Mutating a nanobody against a DUF938 domain-containing protein

The target is a DUF938 domain-containing protein from Alphaproteobacteria: MEQSDAHASSPGSEKLHAPAASRNGEAILEVLRAFHNPGLRVLEIASGPGQHAALFAQALPDIHWQPSDPDPHMRTSQSTWAQGYANIAEPLDLDVTQPAWWEALEGQFGLMLSVNMIHITARETIEGLLSGAGSLLESGAPLLLYGPFMFNGLYSADSNKNFDRMLRQQNPDWGVRDLNDIAAAGHKYGVIFERSIEMPTNNHILVLRRT

The starting nanobody, numbered sequentially along its chain: QVQLQESGGGLVQAGGSLRLSCAASGNINSILYMGWYRQAPGKERELVASINFAGEELYADSVKGRFTISRDNAKNTVYLQMNSLKPEDTAVYYCAANDRMRAGHHSVRESYYPYWGQGTQVTVSS

Predicted starting complex, target first:
């Protein structure tokens, strides 16, 4: 039986580039500096091409970065970006929509990061992410969620409102998530909203903490 | 069912430009990702660029900075602007669409793409 996956050995075919990661990486890095300490173990959910891990691992060489993605081509790109960095682990095949996806992981993390994932996935993705954070984070450790959000039903900008309308028209399960809904969902897993941090281009980082 | 129709291929001299278009029709509400793949003679088909419904772009290293993918959701059409073309860009270019939801930014594995266009030849002469 023959696999249909592409053979990945050509230069340039395995390393993928997302311009959004180039645009937001420095701003996210500045937030990460406030949470970093030597030996911090970070789990990134849905790392995509792996550009962020490379940027952050280079800038913070004393942390240990654990990338992940359910797509094997993304994991190949992540490995390619990680070449030359001893502090980036081999990518994990993680799908937060799968039941008990965290049970296969060993140890706990001092920080979890998710960038731009939860507005274009199924609603169960939010539950899976928060339940995993409750299981995988050390006590007091943060989950950082980067993206566009609503706050008590209000958008922070017209561009976020238009974006939300576009997403919901395509799929009613998609959309800009409301902080109140995220906070309510996190509460049952001991993952408690702490504060939001304003980011460029009408985005935010939500900081939640494992109790 | 989704149907994909490519256009815009052709013959061009090295350094030139082409713009490929791919129009989607049928049950298009299921489409999450659209992208371009290419296959040169004797080579495996490879990803060129992908774009999700939110407009997030993804590029192969070999085309970064030269190619730009864009999407017009109102027309259900994806475009590939190809600049600074090289003879090694010569290939059949395929539009593909993916309707499977994943917990990730992109799904680019070829086997996840149930819908493919017929392909359009791009030939770059030296």
């Amino acid at each position: 039986m023959e696999q249909s996956d592409a053979h990945a050995s050509s230069p340039g075919s395995e390393k993928l580039h997302a311009p959004a990661a180039s645009r937001n990486g420095e701003a996210i890095l500045e937030v990460l500096r406030a949470f970093h300490n030597p030996g911090l173990r970070v789990l990134e959910i849905a790392s995509g091409p792996g550009q962020h891990a490379a940027l952050f691992a280079q800038a913070l060489p004393d942390i240990h970065w654990q990338p992940s993605d359910p797509d094997p081509h993304m994991r190949t790109s992540q490995s390619t970006w990680a070449q030359g960095y001893a502090n980036i682990a081999e990518p994990l095949d993680l799908d937060v929509t799968q039941p008990a996806w965290w049970e296969a992981l060993e140890g706990q993390f001092g920080l979890m990061l998710s960038v731009n994932m939860i507005h274009i996935t199924a609603r169960e993705t939010i539950e899976g992410l928060l339940s995993g954070a409750g299981s995988l984070l050390e006590s007091g450790a943060p989950l950082l969620l980067y993206g566009p959000f609503m706050f008590n039903g209000l958008y922070s900008a017209d561009s976020n409102k238009n974006f939300d309308r576009m997403l919901r028209q395509q799929n009613p399960d998609w959309g800009v998530r409301d902080l109140n809904d995220i906070a309510a969902a996190g509460h049952k897993y001991g993952v408690i909203f702490e504060r939001s941090i304003e980011m460029p281009t009408n985005n935010h980082i939500l900081v939640l903490r494992r109790t | 069912q989704v149907q994909l129709q490519e256009s815009g291929g052709g013959l061009v001299q090295a350094g030139g430009s082409l713009r490929l278009s791919c129009a989607a029709s049928g049950n298009i509400n299921s489409i999450l990702y659209m992208g371009w793949y290419r296959q040169a003679p004797g080579k495996e088909r490879e990803l060129v660029a992908s774009i999700n419904f939110a407009g997030e772009e993804l590029y192969a290293d070999s085309v970064k900075g030269r190619f730009t993918i864009s999407r017009d959701n109102a027309k259900n059409t994806v475009y590939l602007q190809m600049n600074s073309l090289k003879p090694e860009d010569t290939a059949v270019y395929y539009c593909a669409a993916n309707d499977r939801m994943r917990a990730g930014h992109h799904s680019v594995r070829e086997s996840y793409y149930p819908y493919w266009g017929q392909g359009t030849q791009v030939t770059v002469s030296s």

All structures and binding effects here are model predictions, not experimental findings.

The first candidate, S30→G + A54→L, is predicted to bind worse than the start. In CDR1, binder S30 has no stable contact, and glycine only grazes target Q170. In CDR2, leucine leans on target F163 just as alanine does, so its extra bulk finds no new partner. Meanwhile, binder L47, L58 and M101 each lose some packing. Either mutation could be responsible.

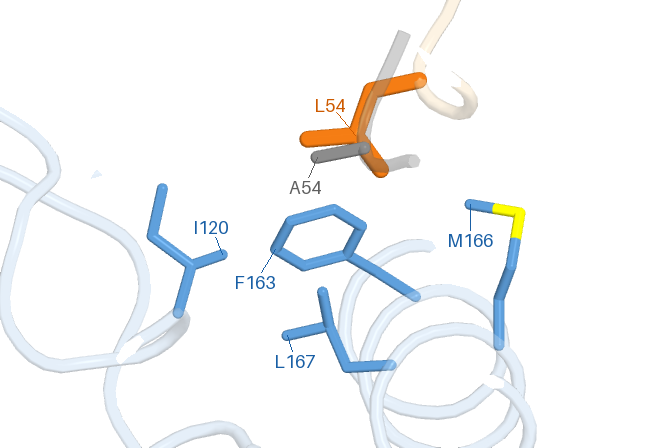
A54→L beside target I120, F163, M166 and L167, with the old side chain gray, the new one orange and target residues blue. In every panel, a dashed line is a polar contact in that particular model; the discussion ignores those that don't recur across predictions.

L58→H + R109→N ranks far lower. Binder L58, in CDR2, normally nestles among target L16, A18, P49 and M74, while R109, in CDR3, forms a salt bridge with target D5. The model cannot place this variant reliably, so there are no new contacts to inspect. Putting polar histidine into a greasy patch is a plausible cause, but the mutations are not separated.

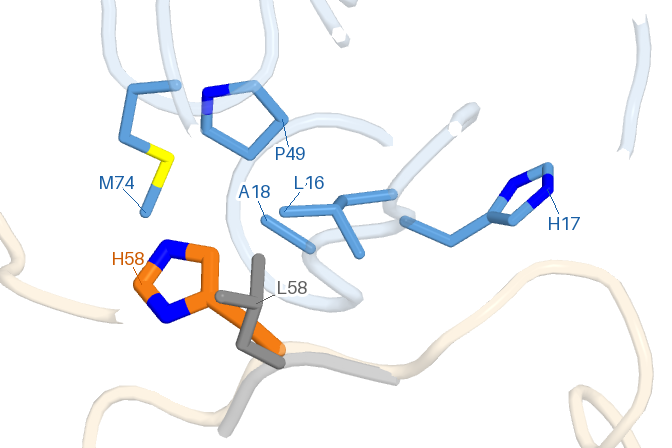
L58→H with target L16, H17, A18, P49 and M74.

With A54→G + H105→S, the predicted effect is about neutral, and the starting sequence remains the working design. Glycine reduces the packing on target F163 to a brush. In CDR3, binder H105 hydrogen bonds to the backbone of target A46 and V115, whereas serine bonds to target D69. One polar attachment may be compensating for another.

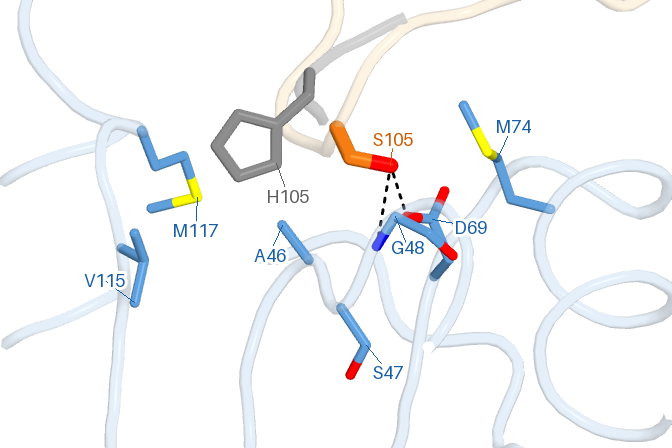
H105→S among target A46, D69, M74, V115 and their neighbors.

The candidate A54→D + H105→G + V108→A is less likely to bind, by the model. Aspartate barely reaches target F163 and is a poor chemical match for an aromatic ring. Glycine offers no substitute for the histidine's hydrogen bonds. Further along CDR3, V108 rests on target H73 and M74 and makes a backbone hydrogen bond to D71, but alanine holds nothing consistently here. These losses may add up.

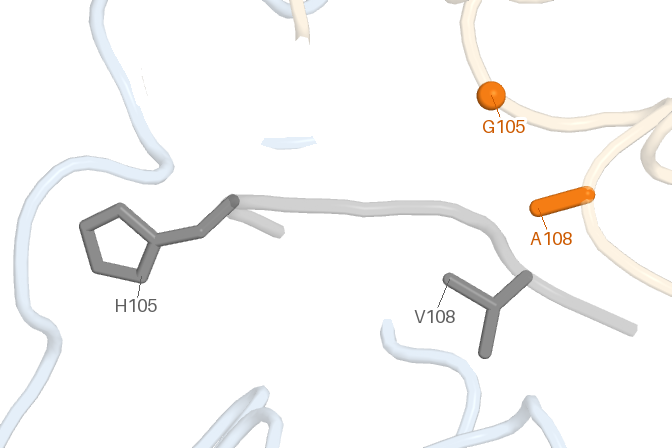
H105→G and V108→A, with the old binder laid onto the new pose and no target residue near enough to draw.

N29→S + N52→Y + Y112→E also ranks lower. The backbone hydrogen bond from CDR1 position 29 to target Q170 disappears. Tyrosine at CDR2 position 52 only skims target I120, L167 and W174, despite its size. In CDR3, Y112 lies lightly against target P70, D71 and P72, and glutamate loses even that, perhaps repelled by D71.

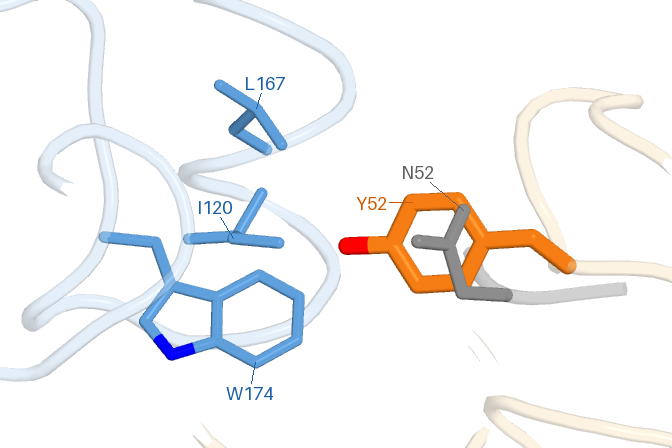
N52→Y near target I120, L167 and W174.

E56→D leaves the ranking essentially unchanged and is not kept. This CDR2 glutamate only just reaches target N116, and the shorter aspartate has no lasting partner. The charge is preserved and there is little contact to lose, which probably explains the indifference.

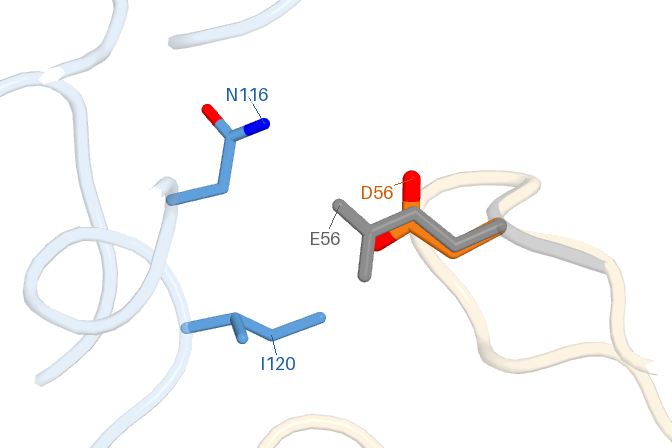
E56→D with target N116 and I120.

For G104→S + S107→A + E110→A, all in CDR3, the predicted effect is positive, making this the working design. Glycine only brushes target A46 and P70, whereas serine hydrogen bonds to D69 and packs against P70. Position 107 stays marginal to target D71, and position 110 gives up a faint contact with H73. Nearby, binder A103, H105 and V108 pick up target D95, M117 and L16, respectively. A hydroxyl suits D69, and removing a glutamate may help near this acidic loop, but no single mutation can take the credit.

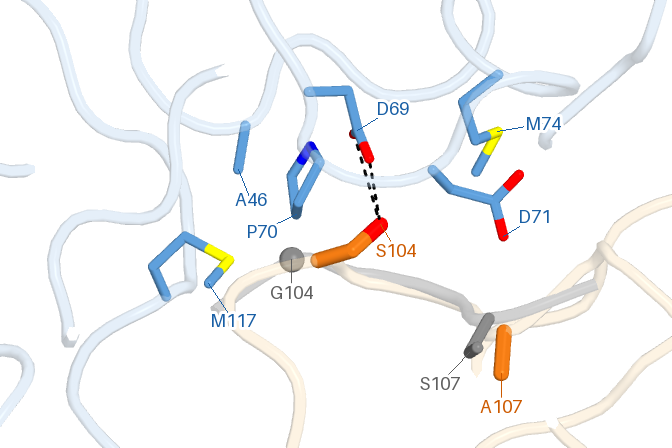
G104→S and S107→A beside target A46, D69, P70, D71, M74 and M117.

A103→L is predicted to bind far worse. This CDR3 alanine sits against target D95, and leucine extends the packing to P70 and T97. However, binder I31 loses its backbone hydrogen bond to target Q170, L58 comes off M74, and M101 comes off T121. Leucine may be too bulky for this partly polar recess, shifting the whole binder. More local contact need not mean a better design.

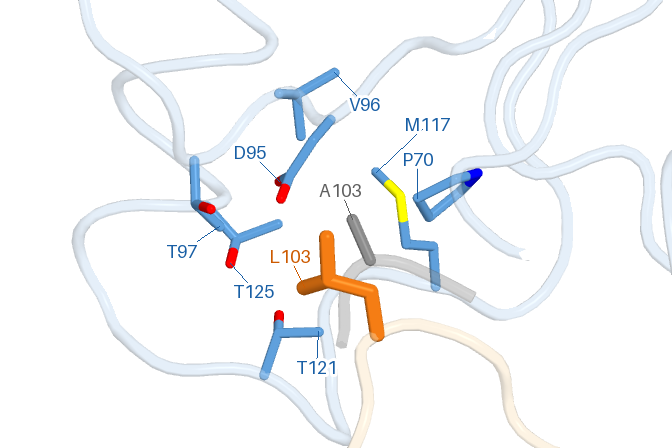
A103→L among target P70, D95, V96, T97 and nearby residues.

S30→A ranks lower than the working design. Serine and alanine both barely meet target Q170, so the local contacts do not explain the result. Far away in CDR3, binder H105 and Y112 lose packing on target M117 and P72, hinting at an indirect effect.

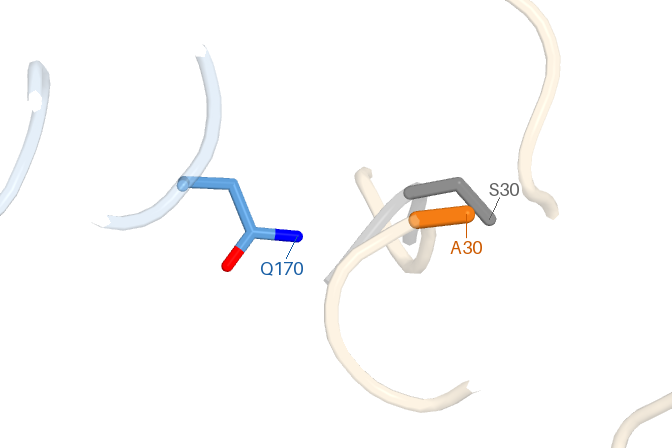
S30→A next to target Q170.

The model finds R109→S more likely to bind, and it is carried forward. In the working design, the arginine no longer shows its salt bridge to target D5. It lies over P72 and H73, with a backbone hydrogen bond to D71. Serine keeps that bond and the H73 packing while adding hydrogen bonds to D71 and H73. A short hydroxyl side chain seems to fit this surface better than a long, flexible one.

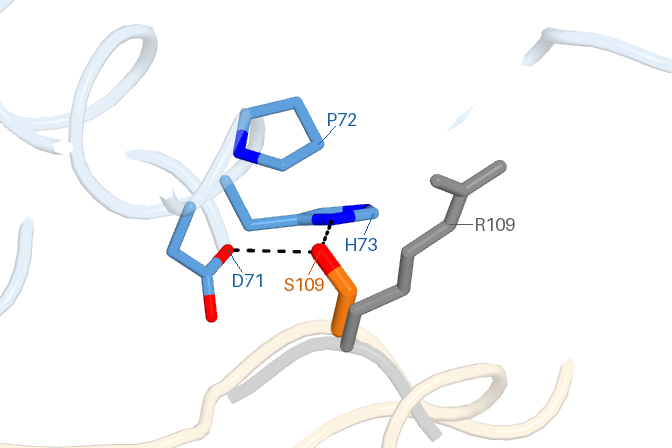
R109→S with target D71, P72 and H73.

L58→G + S104→N is far less likely to bind, by the model, and yields no trustworthy pose. Glycine removes the side chain that fills the patch around target L16, P49 and M74. Asparagine alters the residue that bonds to target D69. The lost leucine is a natural suspect, though either mutation could contribute.

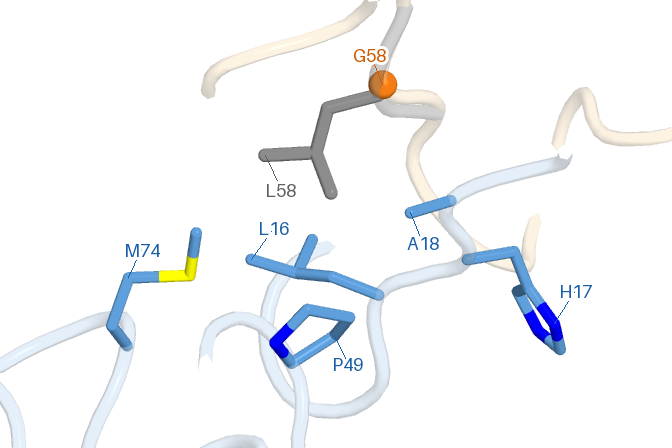
L58→G laid onto the earlier design's pose, with target L16, H17, A18, P49 and M74.

The predicted effect of L58→W + A103→K + S109→D is negative. Tryptophan retains target A18, P49 and M74 but misses L16. Lysine turns alanine's light contact with target D95 into a salt bridge, yet neighboring binder S104 loses its bond to D69. Aspartate keeps the backbone bond to target D71, but sheds serine's other hydrogen bonds and puts two negative charges close together. The salt bridge apparently cannot offset the rest.

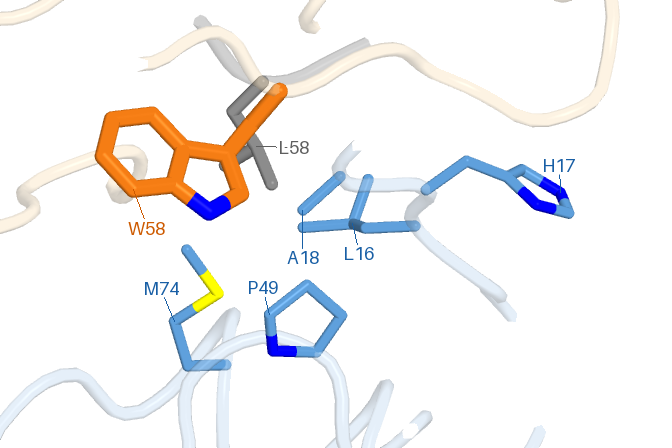
L58→W with target L16, H17, A18, P49 and M74.

F53→Y + H105→G + Y112→F is predicted to bind worse. In CDR2, F53 packs on target L167 and W174, and tyrosine keeps only L167 here. Glycine gives up the histidine's bond to the target V115 backbone and its packing on N116 and M117. Y112 hydrogen bonds to the target P70 backbone and rests on D71 and P72, while phenylalanine, lacking the hydroxyl, makes no dependable contact. The CDR3 losses could account for the decline.

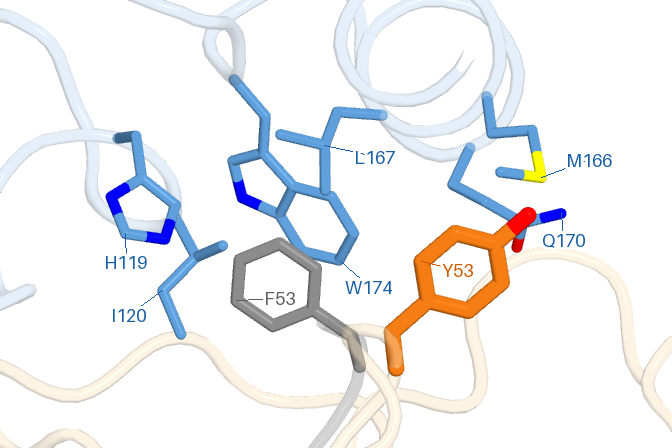
F53→Y near target L167, W174 and surrounding residues.

F53→Y + V108→A ranks higher and becomes the working design. This time tyrosine packs against target M166, L167, Q170 and W174 and hydrogen bonds to Q170, suiting a hydrophobic surface with a polar edge. Alanine loses valine's contact with target L16 but keeps H73, M74 and the D71 bond, and adds a backbone bond to H73. The smaller residue may let CDR3 settle closer. Both mutations appear in lower-ranked candidates too, so their company seems to matter.

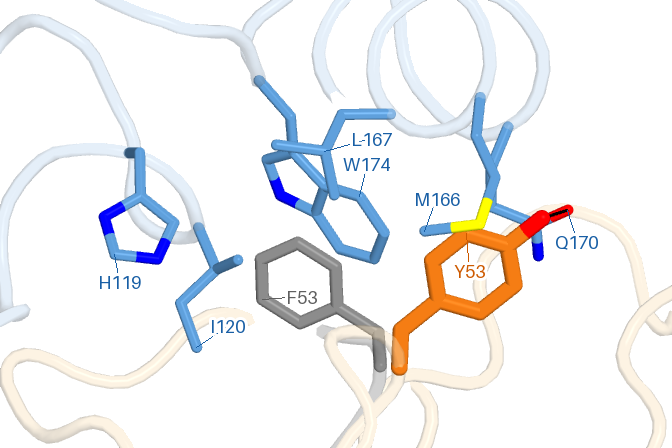
F53→Y with target H119, I120, M166, L167, Q170 and W174.

M101→N makes no clear difference to predicted binding and is dropped. Asparagine at this CDR3 position keeps methionine's packing on target T121 and A122 but loses W174, and binder Y53 loses its bond to Q170. The site seems to tolerate a polar residue.

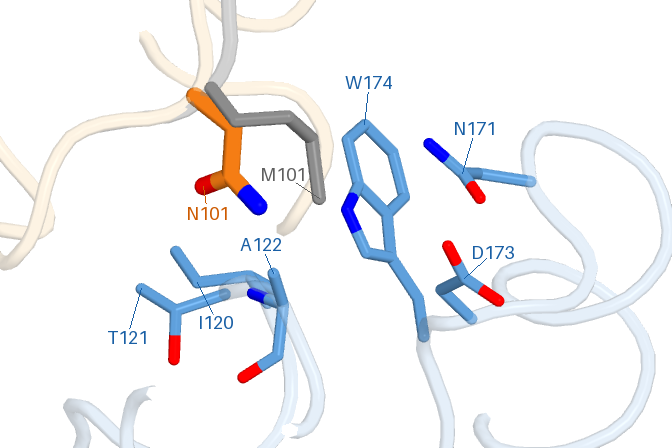
M101→N beside target T121, A122, W174 and their neighbors.

S104→K is less likely to bind, by the model. Lysine replaces serine's hydrogen bond to target D69 with salt bridges to D69 and D71, and still packs on P70. The contacts alone do not explain the drop. One possibility is that stripping water from a long, charged side chain and holding it still costs more than the bridges return.

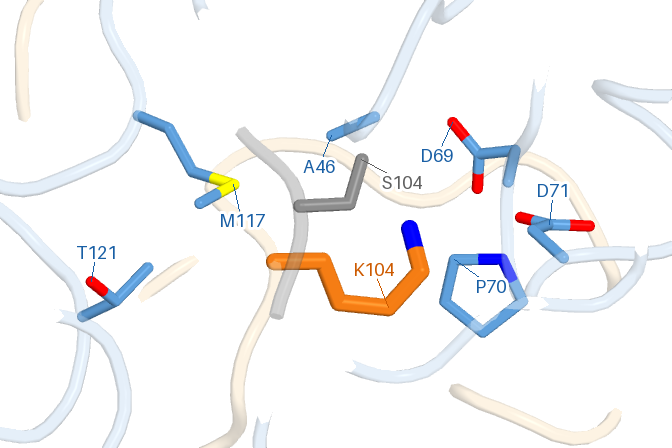
S104→K with target D69, P70, D71 and nearby residues.

Y53→T ranks about level, so tyrosine stays. Threonine still packs on target Q170 and W174, but loses M166, L167 and the Q170 hydrogen bond, and binder N29 also lets go of Q170. The ring appears less essential than its contacts suggest.

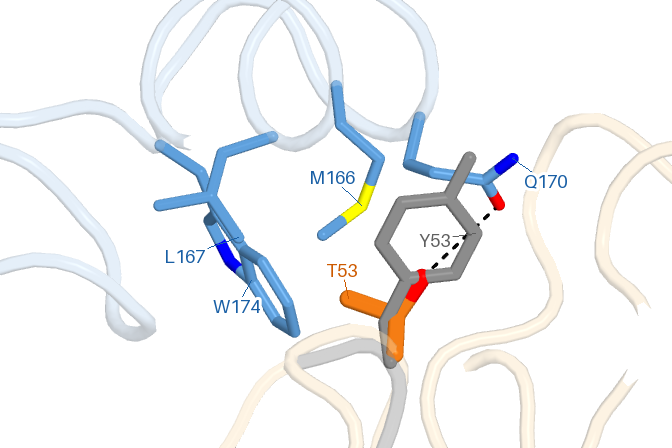
Y53→T with target M166, L167, Q170 and W174.

The best design overall carries F53→Y + G104→S + S107→A + V108→A + R109→S + E110→A. It is predicted to bind far better than the start, with a confidently modelled interface: QVQLQESGGGLVQAGGSLRLSCAASGNINSILYMGWYRQAPGKERELVASINYAGEELYADSVKGRFTISRDNAKNTVYLQMNSLKPEDTAVYYCAANDRMRASHHAASASYYPYWGQGTQVTVSS

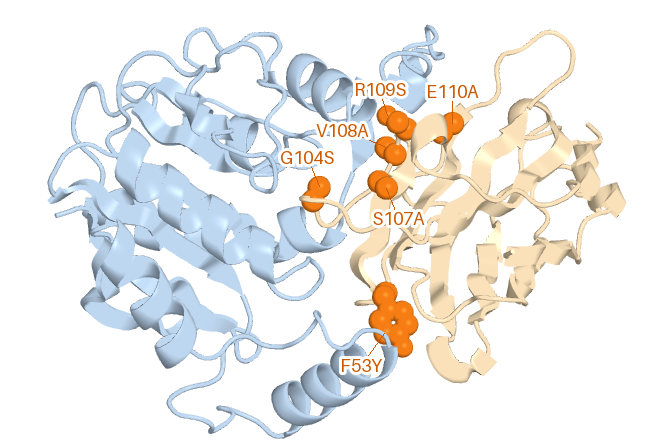
The whole final complex, with the target pale blue, the binder pale orange and the side chains that differ from the start as orange spheres.

Against this target, the predictions favor a compact CDR3 that hydrogen bonds along the stretch from target D69 to H73. That means serine at binder positions 104 and 109, alanine at 103 and, in this combination, alanine at 108. Binder Y112 adds bonds to the target backbone there. Position 105 tolerates serine in the one combination tried, whereas both candidates with glycine rank lower.

Binder position 58 appears to want a medium-sized hydrophobic residue against target L16, P49 and M74. Every candidate replacing that leucine ranks lower, although each carries other mutations. Next door, binder Y59 and D61 pair backbone to backbone with the target strand at H17 and K15, an arrangement worth preserving though untested by mutation. Around target Q170 and W174, the CDR1 backbone and position 53 carry the contact, with tyrosine or threonine acceptable at 53 and serine preferred at 30. Positions 56 and 101 show some latitude.

The predictions argue against bulk at binder position 103, lysine at 104 and, less certainly, a negative charge beside target D71. Extra salt bridges or packing are no guarantee of a higher rank, and the model tends to prefer short side chains that let CDR3 lie close to the target.